# Shaping a minibinder against a phage tail tube assembly chaperone

A lone tyrosine in a loop stands out at this largely helical site, among methionines and many acidic side chains. The target was a phage tail tube assembly chaperone from Lacticaseibacillus, and the binder was a 92-residue minibinder.

Target sequence: MKIKEAKLSDREHIVKATNRVMKATLALQVMMAEIDDVEDADLTPVEQLKQQQKLIDDVMNYITDTLKLNQKEQEKLDDLEFDDTVKIANHVVMRVQGYSEDDIAKLNREESQADDKSEAEAE

Starting binder: MRRRIFVFLIQGQSGSQQQQLQQLMQQVQRALQSGNEDELEDAIRALRQFIRRLRRSGNPDDIDDKLLLFVLEMLKQMLRMQLFKIKQRKKT

Folding the sequences together gives this model.
């Protein structure tokens, strides 16, 4: 499949849904979906920093490895605001999971309409 | 052995937001486990509302708020993908 990320490059990245790519995609989703019992644990300040670093690194490494970013593209990724990095990760996950660009565009339009409506009503 | 991502994210929030976030995450878990269309829609709506409140009241430069927003947006996408699959199957 071909994936384009205009914030990283002008090229289309050729991505094959290999076992490696599928395992990496599922690992990212599992990491986000696992909810621990928070009442039993307190993190130290150092543990908090390590978890922050791990989360950011895992997302950026997922994008880099799946799209096979070159040096310049990695530098662009390093310079993005994190909100843009999140959008890229979400796009890549959806494409690897078999969603077409048309499916993604439809989902994004639906979410934008819902956000606009909720923003107008949240007063 | 437990994964600590949610624990570190919740500790960065105020006490009242911690309780709201715990309730939200329990609702999300129930929707993901059941796969029920109405529960998925309710969880998505709850996430959308919490995300908007966090964007309005949070500090956009606060790393804790940025990372929490990231996780919540990813969870919302996961629920939306599951709901999309359910709705497509109903069209066949």
């Amino acid at each position: 499949m071909k994936i384009k990320e205009a914030k990283l490059s002008d090229r289309e990245h050729i991505v094959k849904a290999t076992n490696r790519v599928m395992k990496a995609t599922l690992a990212l989703q599992v990491m986000m979906a696992e909810i621990d019992d928070v009442e039993d644990a307190d993190l130290t300040p150092v543990e908090q920093l390590k978890q922050q670093q791990k989360l950011i690194d895992d997302v950026m490494n997922y994008i880099t490895d799946t799209l096979k970013l070159n040096q310049k593209e990695q530098e662009k990724l390093d310079d993005l605001e994190f909100d843009d990095t999140v959008k890229i990760a979400n796009h890549v996950v959806m494409r690897v999971q078999g969603y077409s660009e048309d499916d993604i565009a439809k989902l994004n339009r639906e979410e934008s309409q819902a956000d606009d409506k909720s923003e107008a009503e949240a007063e | 052995m437990r994964r600590r991502i949610f624990v570190f994210l919740i500790q960065g929030q105020s006490g009242s937001q911690q309780q709201q976030l715990q309730q939200l995450m329990q609702q999300v878990q129930r929707a993901l486990q059941s796969g029920n269309e109405d529960e998925l829609e309710d969880a998505i709506r709850a996430l959308r509302q919490f995300i908007r409140r966090l964007r309005r009241s949070g500090n956009p430069d606060d790393i804790d708020d940025k990372l929490l927003l990231f996780v919540l947006e990813m969870l919302k996408q996961m629920l939306r993908m599951q709901l999309f699959k359910i709705k497509q199957r109903k069209k066949t």

All structures, and the effect of each mutation, were inferred from computer predictions of the interface rather than measured. Each mutant was made from, and compared with, the best binder so far, called the working design. Mutated positions always belong to the binder.

## Arginine 3 to alanine, arginine 4 to serine, glutamine 11 to arginine

Arg3 lay against target Met31 and formed a salt bridge with Glu34, Arg4 made only glancing contacts, and Gln11 hydrogen-bonded to target Asp42 and Leu43. The mutant was predicted to be neutral and was set aside. Ser4 gained a backbone hydrogen bond to target Asp36 and Arg11 met Ala41, perhaps offsetting the losses.

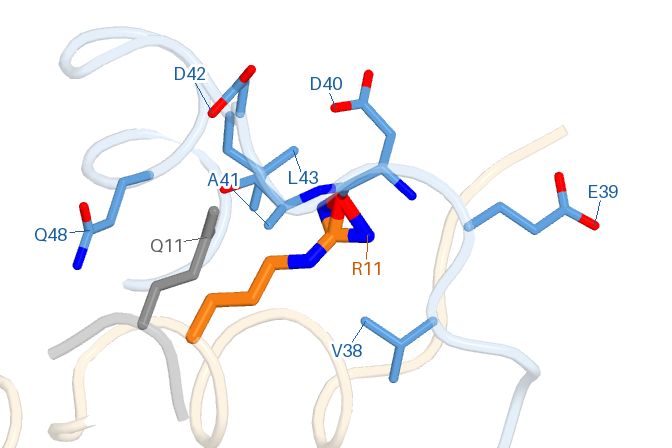
Glutamine 11 (gray) to arginine (orange), with target residues including Ala41, Asp42 and Leu43 in blue. Throughout, dashed lines are the polar contacts of just the one model drawn; a bond that most other predictions lack is treated as absent in the text.

## Glutamine 22 to arginine, methionine 74 to phenylalanine

Gln22 grazed target Val38, while Met74, in the binder's fourth helix, rested on target Leu28, Met32 and Asn90. Computed binding went up, and this became the working design. Phe74 contacted target Leu28, Gln29, Met32 and Val93, whereas Arg22 had no stable partner. The ring probably filled this mostly hydrophobic patch better, though neither mutation was tested alone.

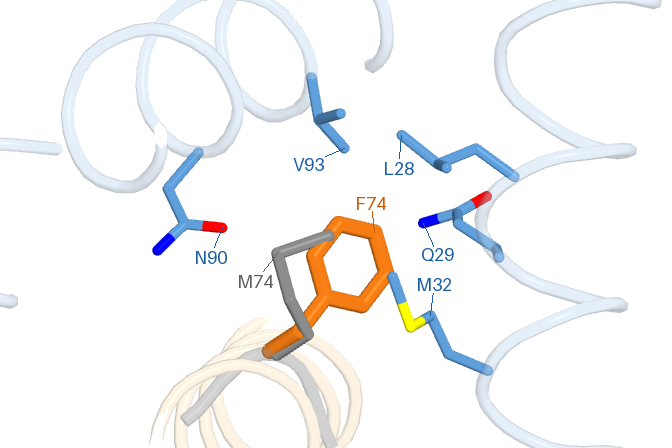
Methionine 74 to phenylalanine, with target Leu28, Met32 and Val93.

## Arginine 3 to glutamate, leucine 32 to valine, leucine 67 to glutamate

Arg3 and Leu32 scarcely reached the target, but Leu67 nestled against its Gln52, Leu55, Ile56 and Phe82. The mutant was predicted to bind much more weakly and was dropped. Although Glu3 paired with target Lys54, Glu67 put a charge beside Leu55 and Phe82, where shedding water was probably costly.

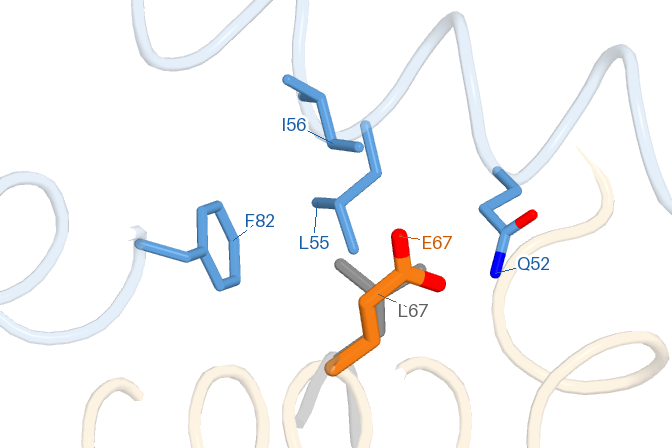
Leucine 67 to glutamate, with target Leu55, Ile56 and Phe82.

## Glutamine 29 to arginine, arginine 48 to proline

Gln29 touched target Ile35, and Arg48, in the third helix, contacted target Ala114 and formed a salt bridge with Glu111. These mutations were predicted to destabilize the complex and were not kept. Arg29 paired with target Asp36, but Pro48 gave up its bridge and may have distorted the helix.

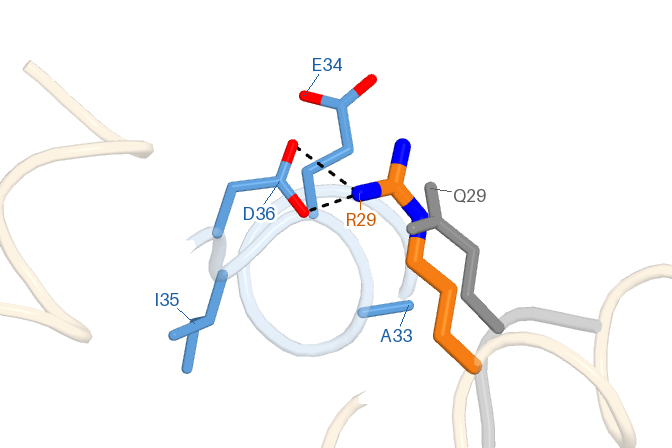
Glutamine 29 to arginine, with target Ile35 and Asp36.

## Arginine 48 to asparagine, methionine 78 to serine, arginine 80 to phenylalanine

Arg48 and Arg80 both paired with target Glu111, and Met78 leaned on target Gln29. Computed binding went down, leaving the working design in place. Asn48 hydrogen-bonded to target Asp115 and Phe80 lay along Glu110, Glu111 and Ala114, while Ser78 nearly lost contact. Removing two positive charges from this acidic surface may have hurt.

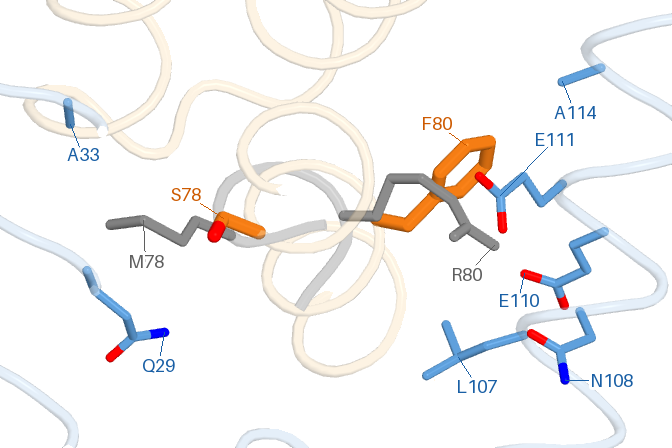
Arginine 80 to phenylalanine and methionine 78 to serine, with target Glu111 and Gln29.

## Arginine 48 to glutamate, isoleucine 63 to glutamate

Arg48 held its bridge to target Glu111, while Ile63 brushed target Gln52 and Ile56. The pair was predicted to be deleterious and was discarded. Glu63 found no partner, and Glu48 sat near target Asp115, suggesting that repulsion had replaced attraction.

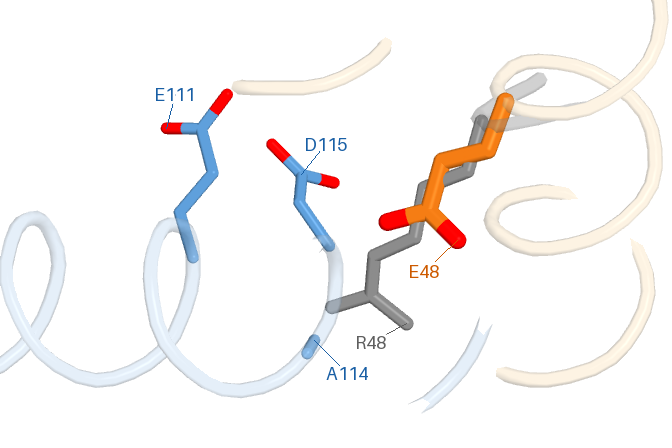
Arginine 48 to glutamate, with target Glu111 and Asp115.

## Glutamine 11 to arginine, arginine 48 to asparagine, arginine 52 to lysine

Gln11 contacted target Asp42 and Leu43, while Arg48 and Arg52 engaged the target stretch from Glu111 to Glu119. This combination was predicted to diminish binding and was rejected. None of the new side chains held a lasting contact, and binder Arg80 lost its salt bridge too, so the cost was probably shared.

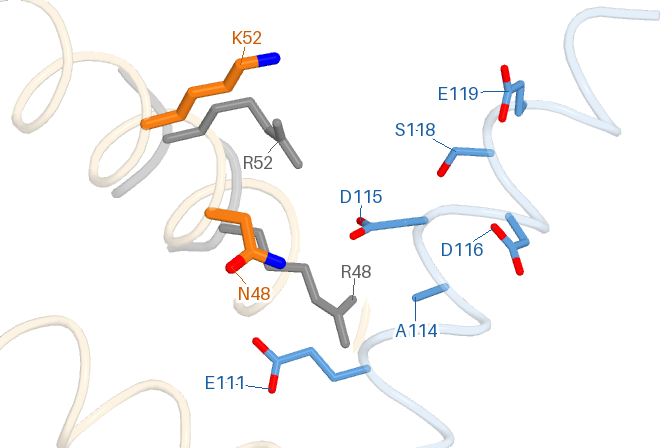
Arginine 52 to lysine and arginine 48 to asparagine, with target Glu111, Asp115 and Glu119.

## Arginine 80 to alanine

Arg80 hydrogen-bonded to the backbone of target Leu107 and paired with Glu111. Computed binding was essentially unchanged, and arginine stayed. Ala80 only skimmed target Leu107, so those contacts seemed dispensable, perhaps because binder Arg48 and Lys76 still supplied positive charge nearby.

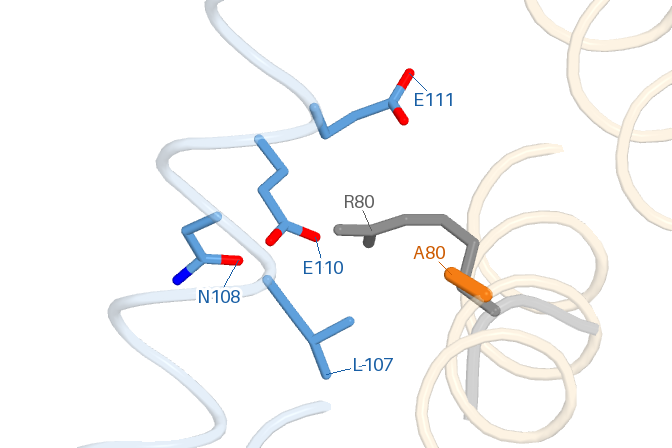
Arginine 80 to alanine, with target Leu107 and Glu111.

## Arginine 48 to alanine, phenylalanine 74 to tryptophan, lysine 76 to glutamate

Arg48 and Lys76 each formed a salt bridge with target Glu111, and Phe74 occupied the patch around target Met32. The mutant was predicted to destabilize the complex severely and was abandoned. Trp74 stayed in the patch, but Ala48 lost contact, Glu76 faced target Glu111, and binder Arg80 lost its bridge. Electrostatics offered a likely explanation, though tryptophan's bulk may have contributed.

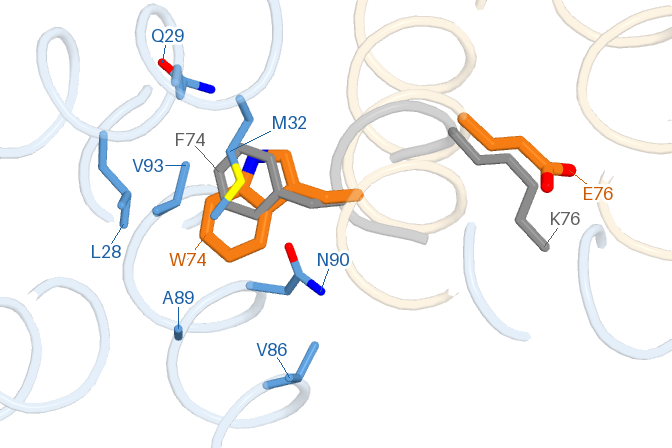
Phenylalanine 74 to tryptophan and lysine 76 to glutamate, with target Leu28, Met32 and Val93.

## Phenylalanine 8 to asparagine

Phe8, in the first helix, lay across target Gln51, Gln52 and Leu55. The mutation was predicted to diminish binding, so phenylalanine remained. Asn8 hydrogen-bonded to the backbone of target Gln48, apparently a poor exchange for the ring's broad nonpolar contact.

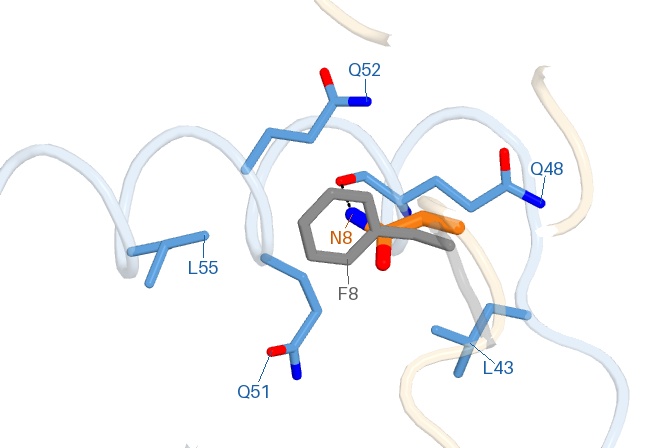
Phenylalanine 8 to asparagine, with target Gln48, Gln52 and Leu55.

## Methionine 1 to serine, arginine 3 to glutamate, phenylalanine 6 to isoleucine

Met1 and Arg3 hardly met the target, while Phe6 rested on its Ile35. Predicted to be neutral, the mutant was not adopted. Ser1 had no partner and Ile6 made only light contacts, but Glu3 paired with target Lys54, possibly compensating.

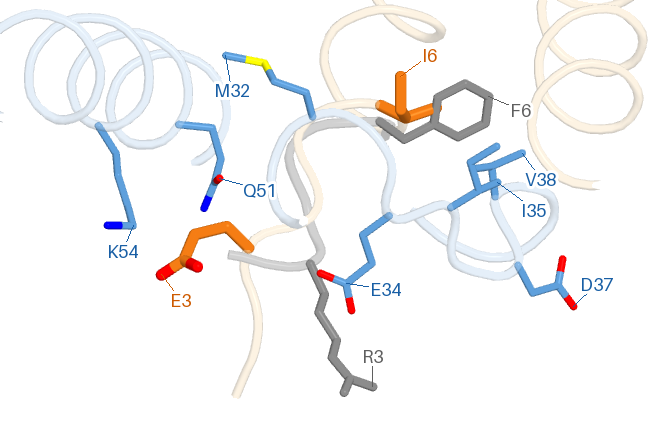
Arginine 3 to glutamate and phenylalanine 6 to isoleucine, with target Lys54 and Ile35.

## Arginine 56 to methionine, leucine 75 to glutamate, phenylalanine 84 to leucine

Arg56 grazed target Glu119, Leu75 covered target Met32 and Ala33, and Phe84 met target Tyr99, Asp103 and Leu107. Computed binding fell, and the working design stood. Met56 made no stable contact, Glu75 lost target Met32 and Leu84 lost target Tyr99, suggesting that hydrophobic coverage had suffered.

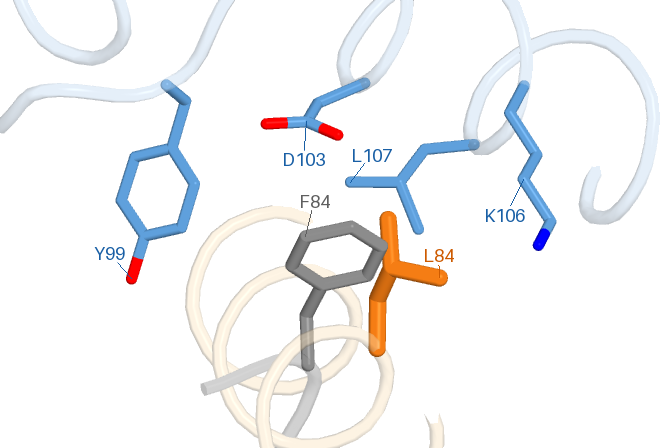
Phenylalanine 84 to leucine, with target Tyr99 and Leu107.

## Arginine 4 to serine

Arg4, in the binder's opening loop, now rested on target Gln51. This mutant was predicted to bind more tightly and became the working design. Ser4 hydrogen-bonded to the backbone of target Glu34, and binder Phe8 gained a backbone bond to target Gln48. The smaller residue may have let this end settle better, a benefit not seen earlier alongside other mutations.

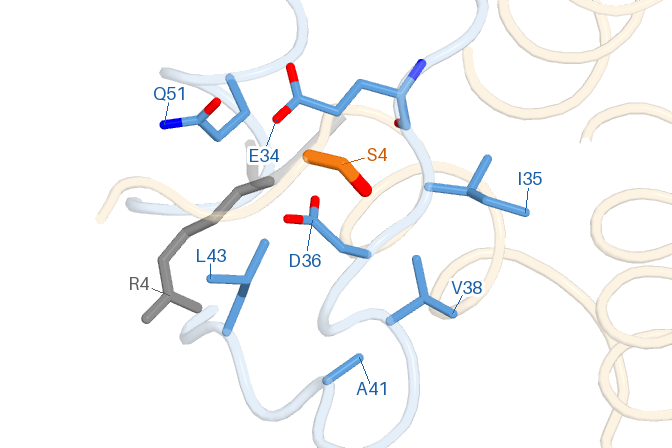
Arginine 4 to serine, with target Glu34 and Gln51.

## Lysine 66 to isoleucine

Lys66 just reached target Phe82. Computed binding held about level, so lysine was retained. Ile66 made firmer contact with the ring, but extra packing at this apparent edge of the interface seemed to add little.

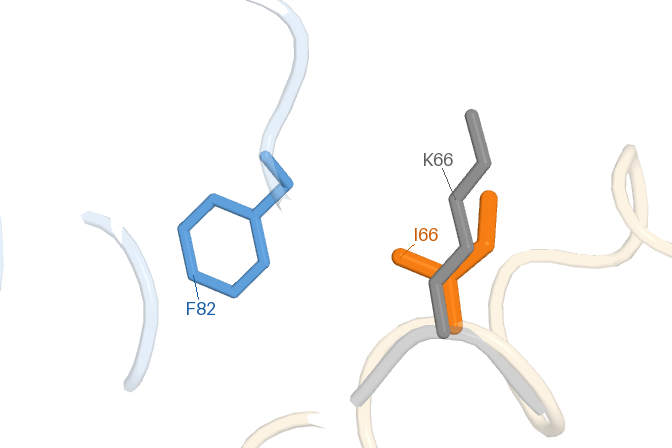
Lysine 66 to isoleucine, with target Phe82.

## Glutamine 18 to arginine, arginine 52 to glutamine, phenylalanine 70 to isoleucine

Gln18 had no regular partner, Arg52 touched target Ser118, and Phe70 spanned target Met32, Leu55, Val59, Phe82 and Val86. Together the mutations were predicted to boost binding, and all were carried forward. Arg18 paired with target Asp40, Gln52 kept only faint contacts, and Ile70 sat against target Phe82, Asp83 and Val86. Binder Phe74 also reached target Val86. Either the new bridge or the repacking could have been responsible.

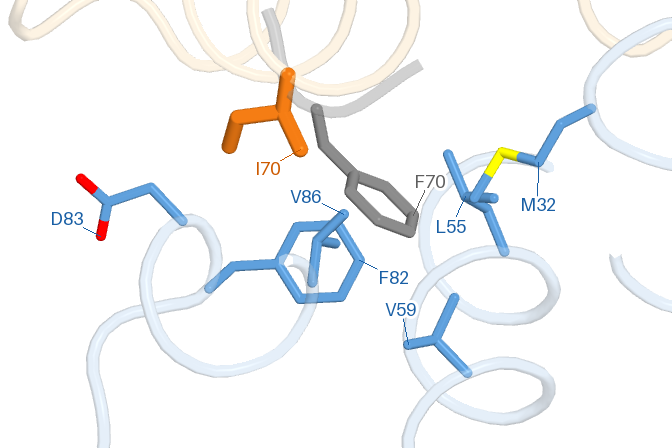
Phenylalanine 70 to isoleucine, with target Met32, Phe82 and Val86.

## Phenylalanine 6 to isoleucine

Phe6 now only brushed target Met32 and Glu34. The mutation was predicted to be deleterious and was not kept. Ile6 gained contact with target Ile35, which did not explain the decline. Binder Ile5 lost target Met32 and Phe8 lost target Leu55, hinting at an unfavorable shift of the first helix, possibly offset in the earlier triple mutant.

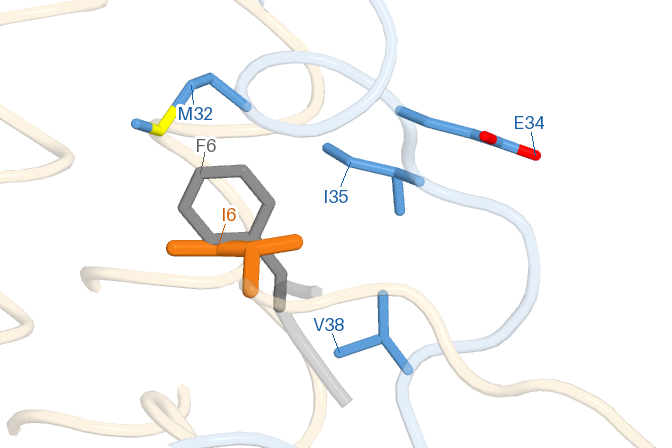
Phenylalanine 6 to isoleucine, with target Met32, Glu34 and Ile35.

## Glutamine 11 to arginine, methionine 81 to alanine, lysine 85 to arginine

Gln11 contacted target Ala41 and Gln48, Met81 lay against target Met94, Gln97 and Tyr99, and Lys85 grazed Tyr99. The mutant was predicted to be neutral and was set aside. Ala81 kept only target Tyr99, including the backbone hydrogen bond. New bonds from Arg11 to target Leu43 and Gln48, and from Arg85 to target Gln97, may have balanced the lost packing.

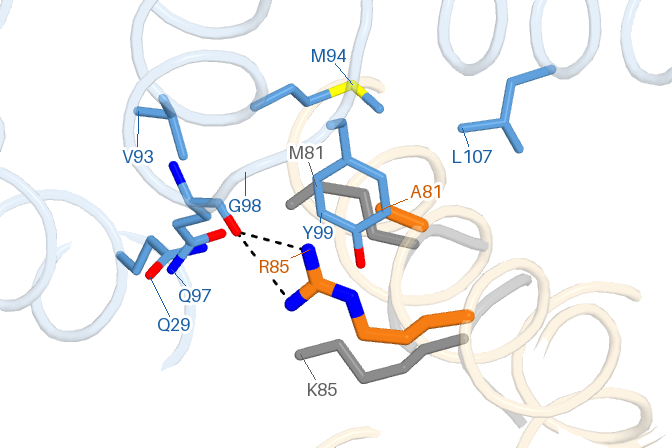
Methionine 81 to alanine and lysine 85 to arginine, with target Met94, Gln97 and Tyr99.

## The resulting design

The best design carried Ser4, Arg18, Arg22, Gln52, Ile70 and Phe74. It was predicted to bind far more tightly than the starting binder, with a confidently modelled interface in which Arg22 joined Arg18 in pairing with target Asp40.

Final binder: MRRSIFVFLIQGQSGSQRQQLRQLMQQVQRALQSGNEDELEDAIRALRQFIQRLRRSGNPDDIDDKLLLIVLEFLKQMLRMQLFKIKQRKKT

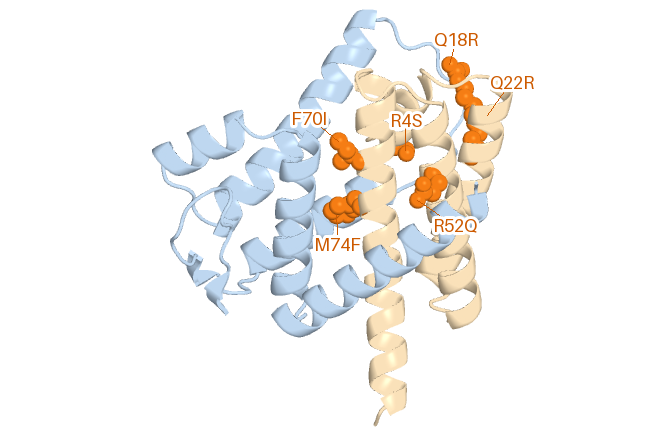
The final complex, with the target pale blue, the binder pale orange and the changed side chains as orange spheres.

## What this target wants

The predictions favored a hydrophobic fourth helix on the binder: Leu67 and Ile70 against target Phe82, Phe74 and Leu75 around target Met32, and Phe84 beside target Tyr99. Most of that evidence came from combined mutations. Single mutations supported serine at binder position 4 and phenylalanine at 6 and 8.

Around this core, the predictions favored positive charge: binder Arg18 and Arg22 near target Asp40, and Arg48 and Lys76 near target Glu111 and Asp115. Every mutant lacking Arg48 lowered computed binding, although each carried other changes, whereas Arg80 alone appeared expendable. The models argued against glutamate facing that acidic stretch, against charge at binder positions 67 and 75, and against trading the ring at position 8 for a small polar side chain.